The target is a DUF551 domain-containing protein from a marine sediment metagenome.

Target sequence: MEGLITGRVVHYVMSAADVSEIRRNRDRGRPDPESPGFTGNEVKEGDHVPAMVVCVFDTPGDLQAPGMVNLTCFLDGHDTHWATSRKYGLEGEPLTWHWIERDDG

Starting minibinder: SEEEEREAARVEFSEQVDSILKDAPEGLSEEELVEGVMKLAKTPAFKYQLRVLSEDEIREVARERVRRALAKRAQ

All structures and outcomes here come from a prediction model, and no binding was measured.

The first mutant, T43S with A45I, is predicted to destabilize the complex. Both edits lie in the loop after the binder's second helix. S43 settles against the target's P60, while I45 keeps alanine's contacts and adds packing on the target's M68 and S85. Nearby, though, the binder's Q49 loses its hydrogen bond to the target's T84 backbone, so the added bulk may disturb its neighbours.

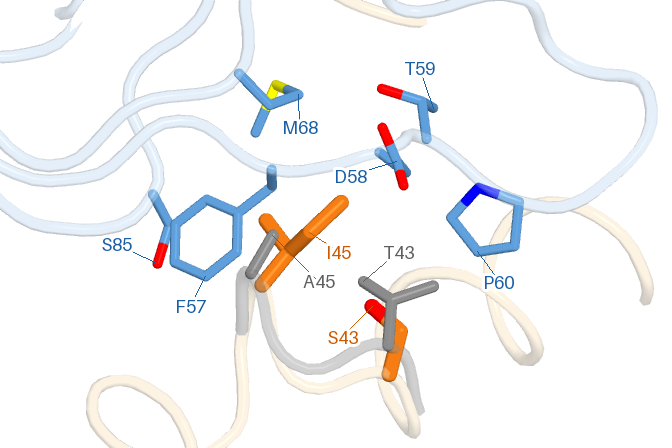
A45I and T43S near the target's F57, P60, M68 and S85, with old side chains gray, new ones orange and target residues blue. The close-ups each come from a single predicted structure, whose polar contacts are dashed; the text follows the consensus of the predictions, so the two can differ.

With E12D and Q16V, both in helix 1, the modelled interface deteriorates. The shorter D12 keeps the salt bridge to the target's R86 but no longer packs on A17. V16 trades a hydrogen bond to the target's S85 backbone for packing on L95, and the binder's Q49 again loses its bond to T84.

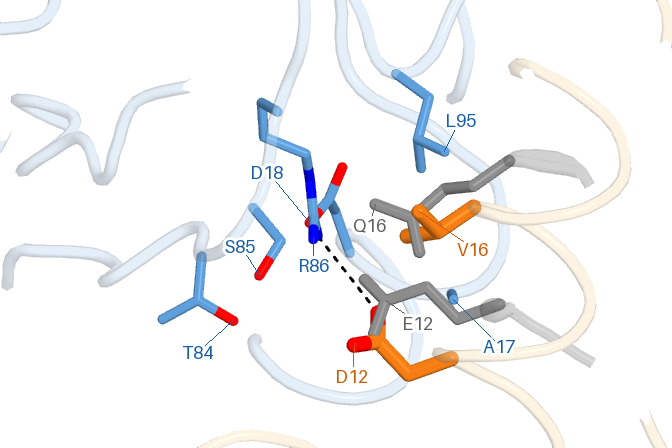
E12D and Q16V beside the target's A17, S85, R86 and L95.

Combining Q16I, Y48H and E57D is predicted to stabilize the complex, and this mutant becomes the baseline. I16 also swaps the S85 hydrogen bond for the target's L95, a natural hydrophobic partner. In helix 3, H48 keeps tyrosine's contact with the target's W82 and adds T84, while D57 in helix 4 makes no steady contact. The binder's I20 and P25 also gain packing around the target's L63 to A65. No single edit can be credited.

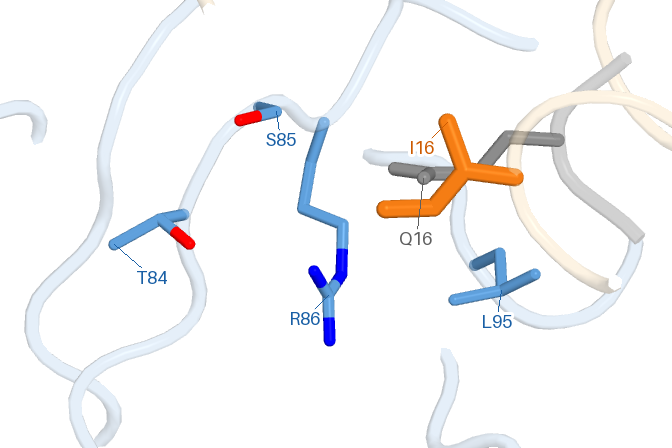
Q16I with the target's S85, R86 and L95.

E12L, S19E and H48N together make the modelled interface deteriorate. L12 still rests on the target's R86 but cannot form the salt bridge. E19, further along helix 1, brings a negative charge near the target's E93, and the smaller N48 holds W82 but loses T84. Each is a plausible cost.

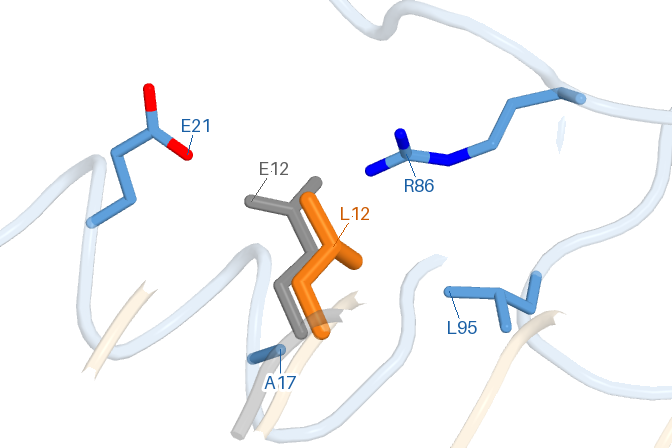
E12L among the target's A17, E21 and R86.

A mutant carrying V11A, S19D and T43S is predicted to destabilize the complex. Position 11 makes no steady contact, and position 43 stays on the target's P60. D19 gains a salt bridge to the target's K87, but it sits near the acidic E93, and the binder's D23 loses its own bridge to K87. The new acid seems merely to displace an existing partner.

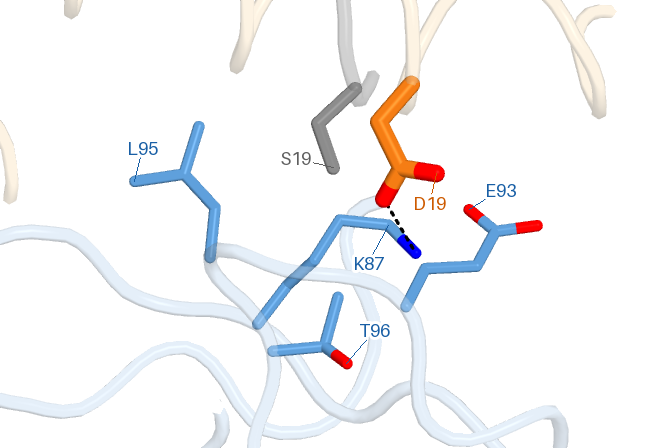
S19D near the target's K87 and E93.

The modelled interface deteriorates sharply with E15K, L40S and Q49A, and the binder can no longer be placed reliably. In the baseline, E15 packs on the target's L95, L40 in helix 2 on T59, and Q49 hydrogen-bonds to T84. Reversing a charge and trimming two side chains may undermine all three helices at once.

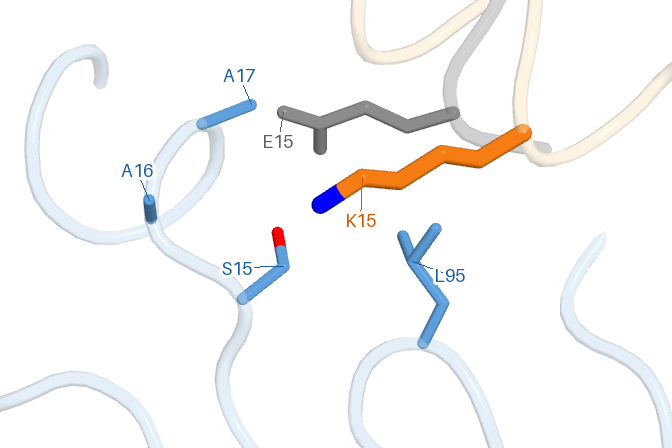
E15K with the target's S15, A17 and L95.

E15Y with L40M is predicted to destabilize the complex severely. Y15 keeps the target's L95 and adds A17, while M40 moves from T59 to Q64. The binder's I20 loses the target's A65, and P25 loses L63 and Q64, though these changes do not clearly explain so large a decline.

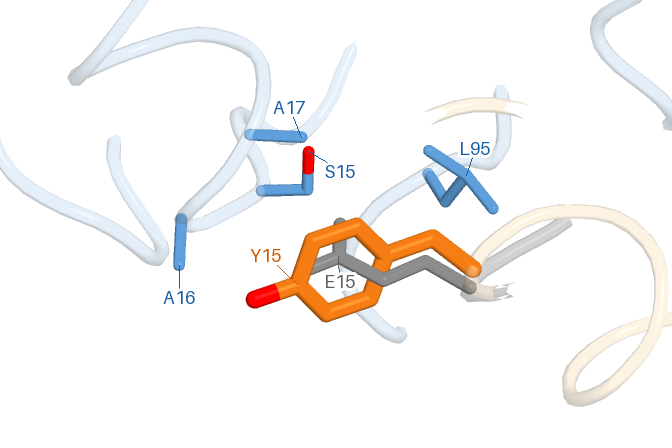
E15Y beside the target's A17 and L95.

Pairing D23L with L33A causes a steep deterioration of the modelled interface, leaving no dependable pose. Leucine cannot replace the salt bridge from D23, in helix 1, to the target's K87. L33 only grazes the target's L63, so shortening it may matter more for the binder's own helix packing.

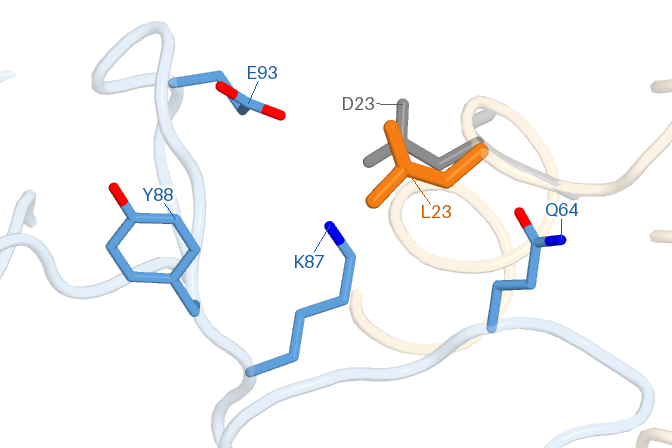
D23L, overlaid on the baseline pose, near the target's K87 and E93.

I20Y, L33S and V37M are predicted to destabilize the complex greatly. Y20 leaves the target's L63 and reaches M68, K87 and the S85 backbone. M37 stays on L63, and S33 has no steady contact. Meanwhile the binder's L40 loses T59 and H48 loses T84. The large ring may be rearranging the interface, its new contacts coming at the expense of old ones.

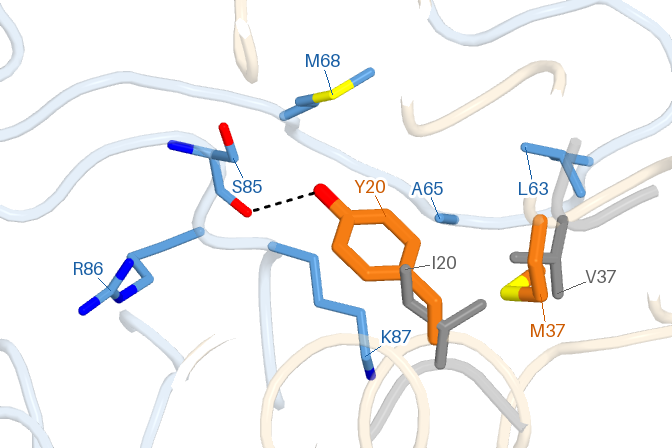
I20Y and V37M around the target's L63, M68, S85 and K87.

With E15V, P25S and Q49M, the modelled interface deteriorates. V15 still touches the target's L95, but S25, in the loop after helix 1, gives up proline's packing on L63 and Q64. M49 remains on the target's S85 without glutamine's hydrogen bond to T84. The binder's D23 also loses its salt bridge, as S19 engages K87.

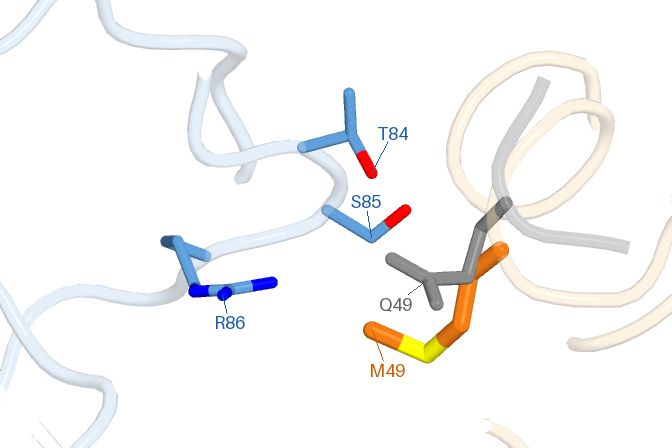
Q49M next to the target's T84 and S85.

E12P plus P44L is predicted to be strongly destabilizing, and no clear binding mode emerges. Proline at 12 removes the salt bridge to the target's R86 and probably disrupts helix 1. Leucine at 44 replaces a proline that packs on the target's F57 and may help set the loop's shape.

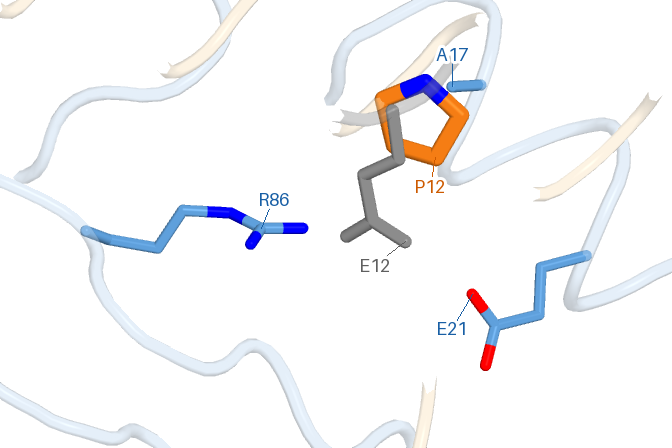
E12P with the target's A17, E21 and R86.

Introducing I20K, G36F and K39Y makes the modelled interface deteriorate drastically, with the binder's position left uncertain. Lysine puts a charge where I20 packed on the target's L63 and A65. In helix 2, a ring replaces the glycine that skims L63, where there may be little room, and another replaces the lysine lying on the target's P60.

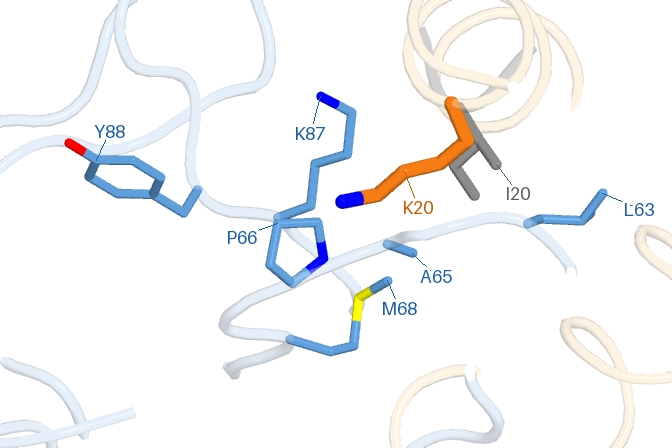
I20K, superposed on the baseline pose, near the target's L63, A65 and K87.

The combination of A8E, S19W and P25Y is predicted to destabilize the complex heavily, again without a trustworthy pose. A8 had lightly touched the target's R24, S19 had brushed K87 and T96, and P25 had packed on L63 and Q64. All three side chains grow, so crowding is a reasonable guess.

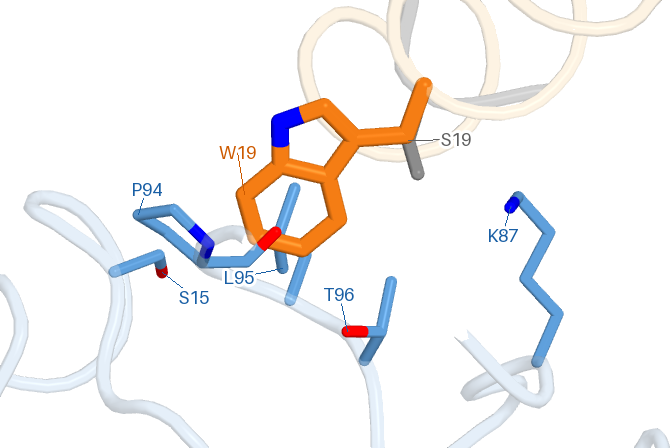
S19W, laid onto the baseline pose, among the target's K87, L95 and T96.

For A24F, P44I and A45W, all in loops, the modelled interface deteriorates markedly. F24 gains packing on the target's L63, and I44 spreads across F57, M68 and S85. But W45 loses both F57 and alanine's backbone hydrogen bond to S85, and the binder's I20 comes off L63 and A65. The larger residues appear to displace the original fit.

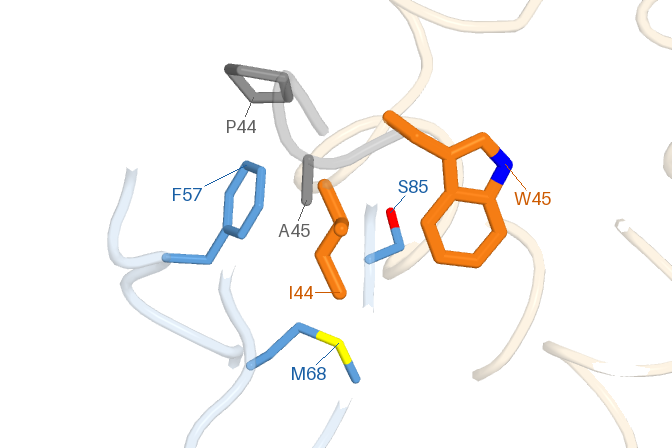
A45W and P44I at the target's F57, M68 and S85, with the old binder laid onto the new pose.

E5D with L50R is predicted to stabilize the complex, and both edits pass into a new baseline. E5, early in helix 1, had no steady contact, whereas D5 forms salt bridges with the target's R24 and R28. R50 in helix 3, like the leucine before it, makes no steady contact. The binder's E15 gains a hydrogen bond to the target's S15, although I20 loses A65 and P25 loses L63 and Q64. The new salt bridges are the likeliest explanation, but D5 is not tested alone.

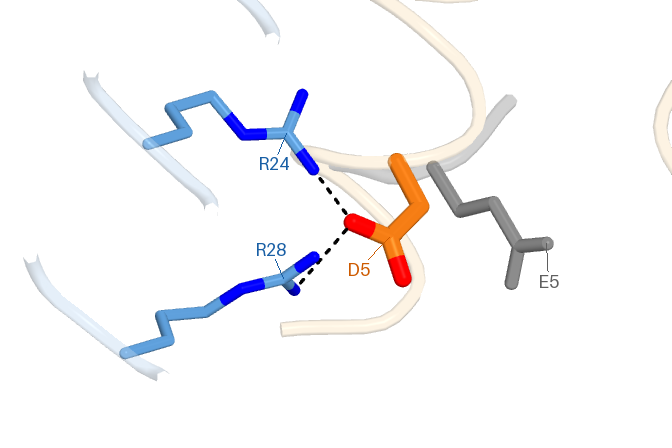
E5D with the target's R24 and R28.

Against this baseline, the modelled interface deteriorates with E4Q, L21N and F46Y. Position 4 still only brushes the target's R24, position 21 has no steady contact, and the loop residue Y46 packs on M68 and S85 as phenylalanine did. The contacts do not explain the result, though asparagine at 21 might weaken the binder's fold.

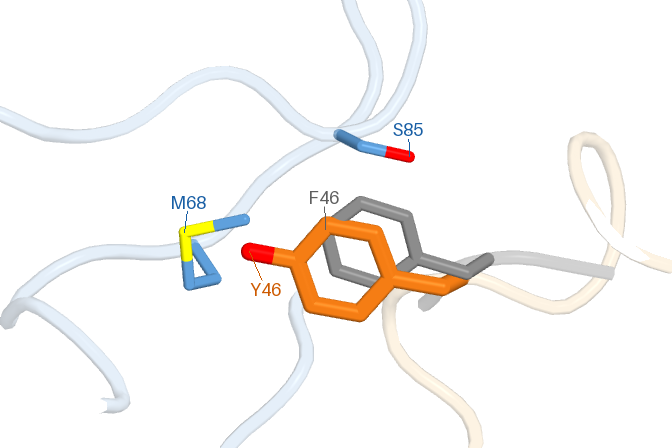
F46Y against the target's M68 and S85.

I20M and F46V are predicted to destabilize the complex substantially. M20 shifts from the target's L63 to A65 and M68. V46 loses M68 and hardly reaches S85, and the binder's P44 comes away from F57. Removing the ring probably leaves a gap that methionine cannot make up for.

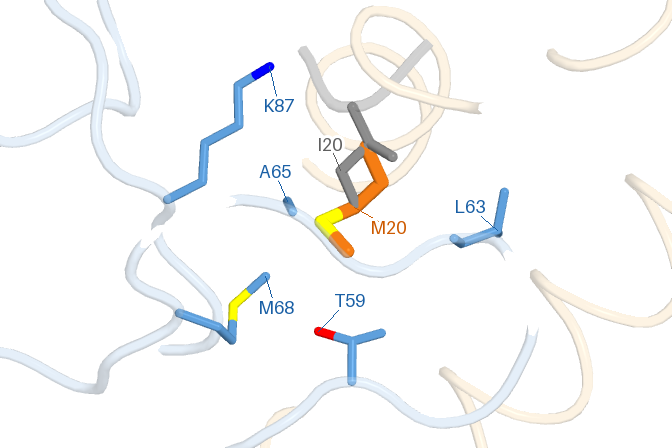
I20M near the target's L63, A65 and M68.

S14A, K42A and K72R leave the modelled interface essentially unchanged, and the baseline is kept. These positions, in helices 1, 2 and 4, make no steady target contact before or after.

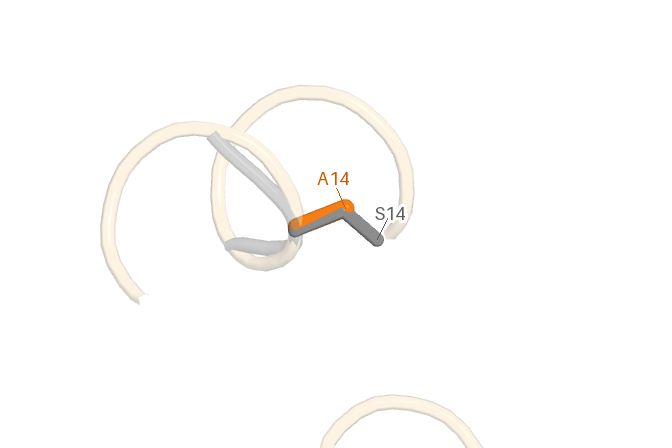
S14A, with no target residue close enough to be drawn.

With E15F, I16S and S19E, the modelled interface deteriorates sharply and the pose shifts. F15 packs on the target's S85 and L95 but loses the hydrogen bond to S15. S16 exchanges L95 packing for a hydrogen bond to S85, and E19 forms a salt bridge with K87. The binder's D5 loses both arginines, suggesting that these local gains pull helix 1 out of register.

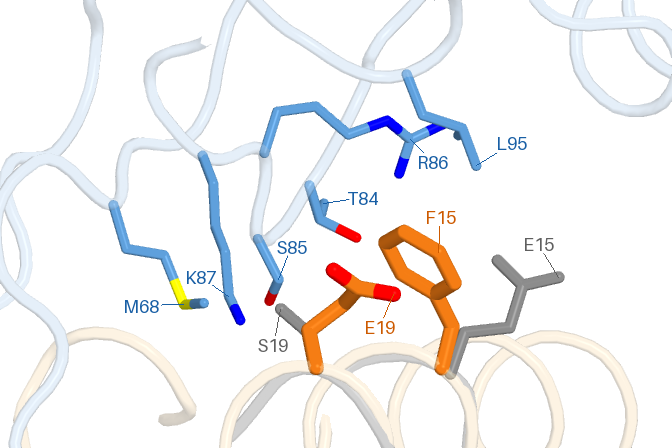
E15F and S19E near the target's S85, K87 and L95, with the old binder laid onto the new pose.

The best design therefore carries E5D, Q16I, Y48H, L50R and E57D. Its modelled interface is confident and much improved over the start.

Final sequence: SEEEDREAARVEFSEIVDSILKDAPEGLSEEELVEGVMKLAKTPAFKHQRRVLSEDDIREVARERVRRALAKRAQ

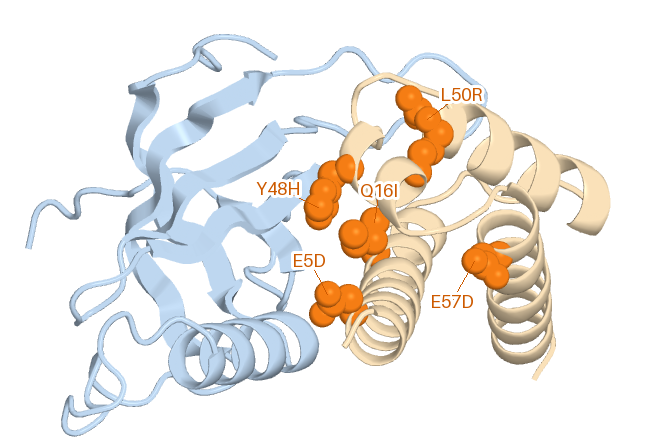
The final complex, with the target pale blue, the binder pale orange and side chains that differ from the start as orange spheres.

The predictions favor a first helix that matches the target's charges: D5 against R24 and R28, E12 against R86, K22 against E93 and D23 against K87. Between these, the binder's E15 hydrogen-bonds to the target's S15 and joins I16 in packing on L95. Position 19 seems best left as serine, since every mutant with an acid or tryptophan there fares worse.

The predictions also favor moderately sized hydrophobic residues, with the binder's I20 and V37 on the target's L63 and L40 on T59. In the loop, compact P44 and A45 sit on the target's F57, the A45 backbone bonds to S85, and the F46 ring covers M68 and S85. H48 then packs on the target's W82 and T84.

The changes to avoid are removing the acids at 12, 15 and 23, enlarging 20, 44 or 45, shrinking 46, and putting proline in the middle of helix 1. Because edits always come in groups, these preferences are inferences, but added contacts are repeatedly predicted to bring no benefit when they displace existing ones.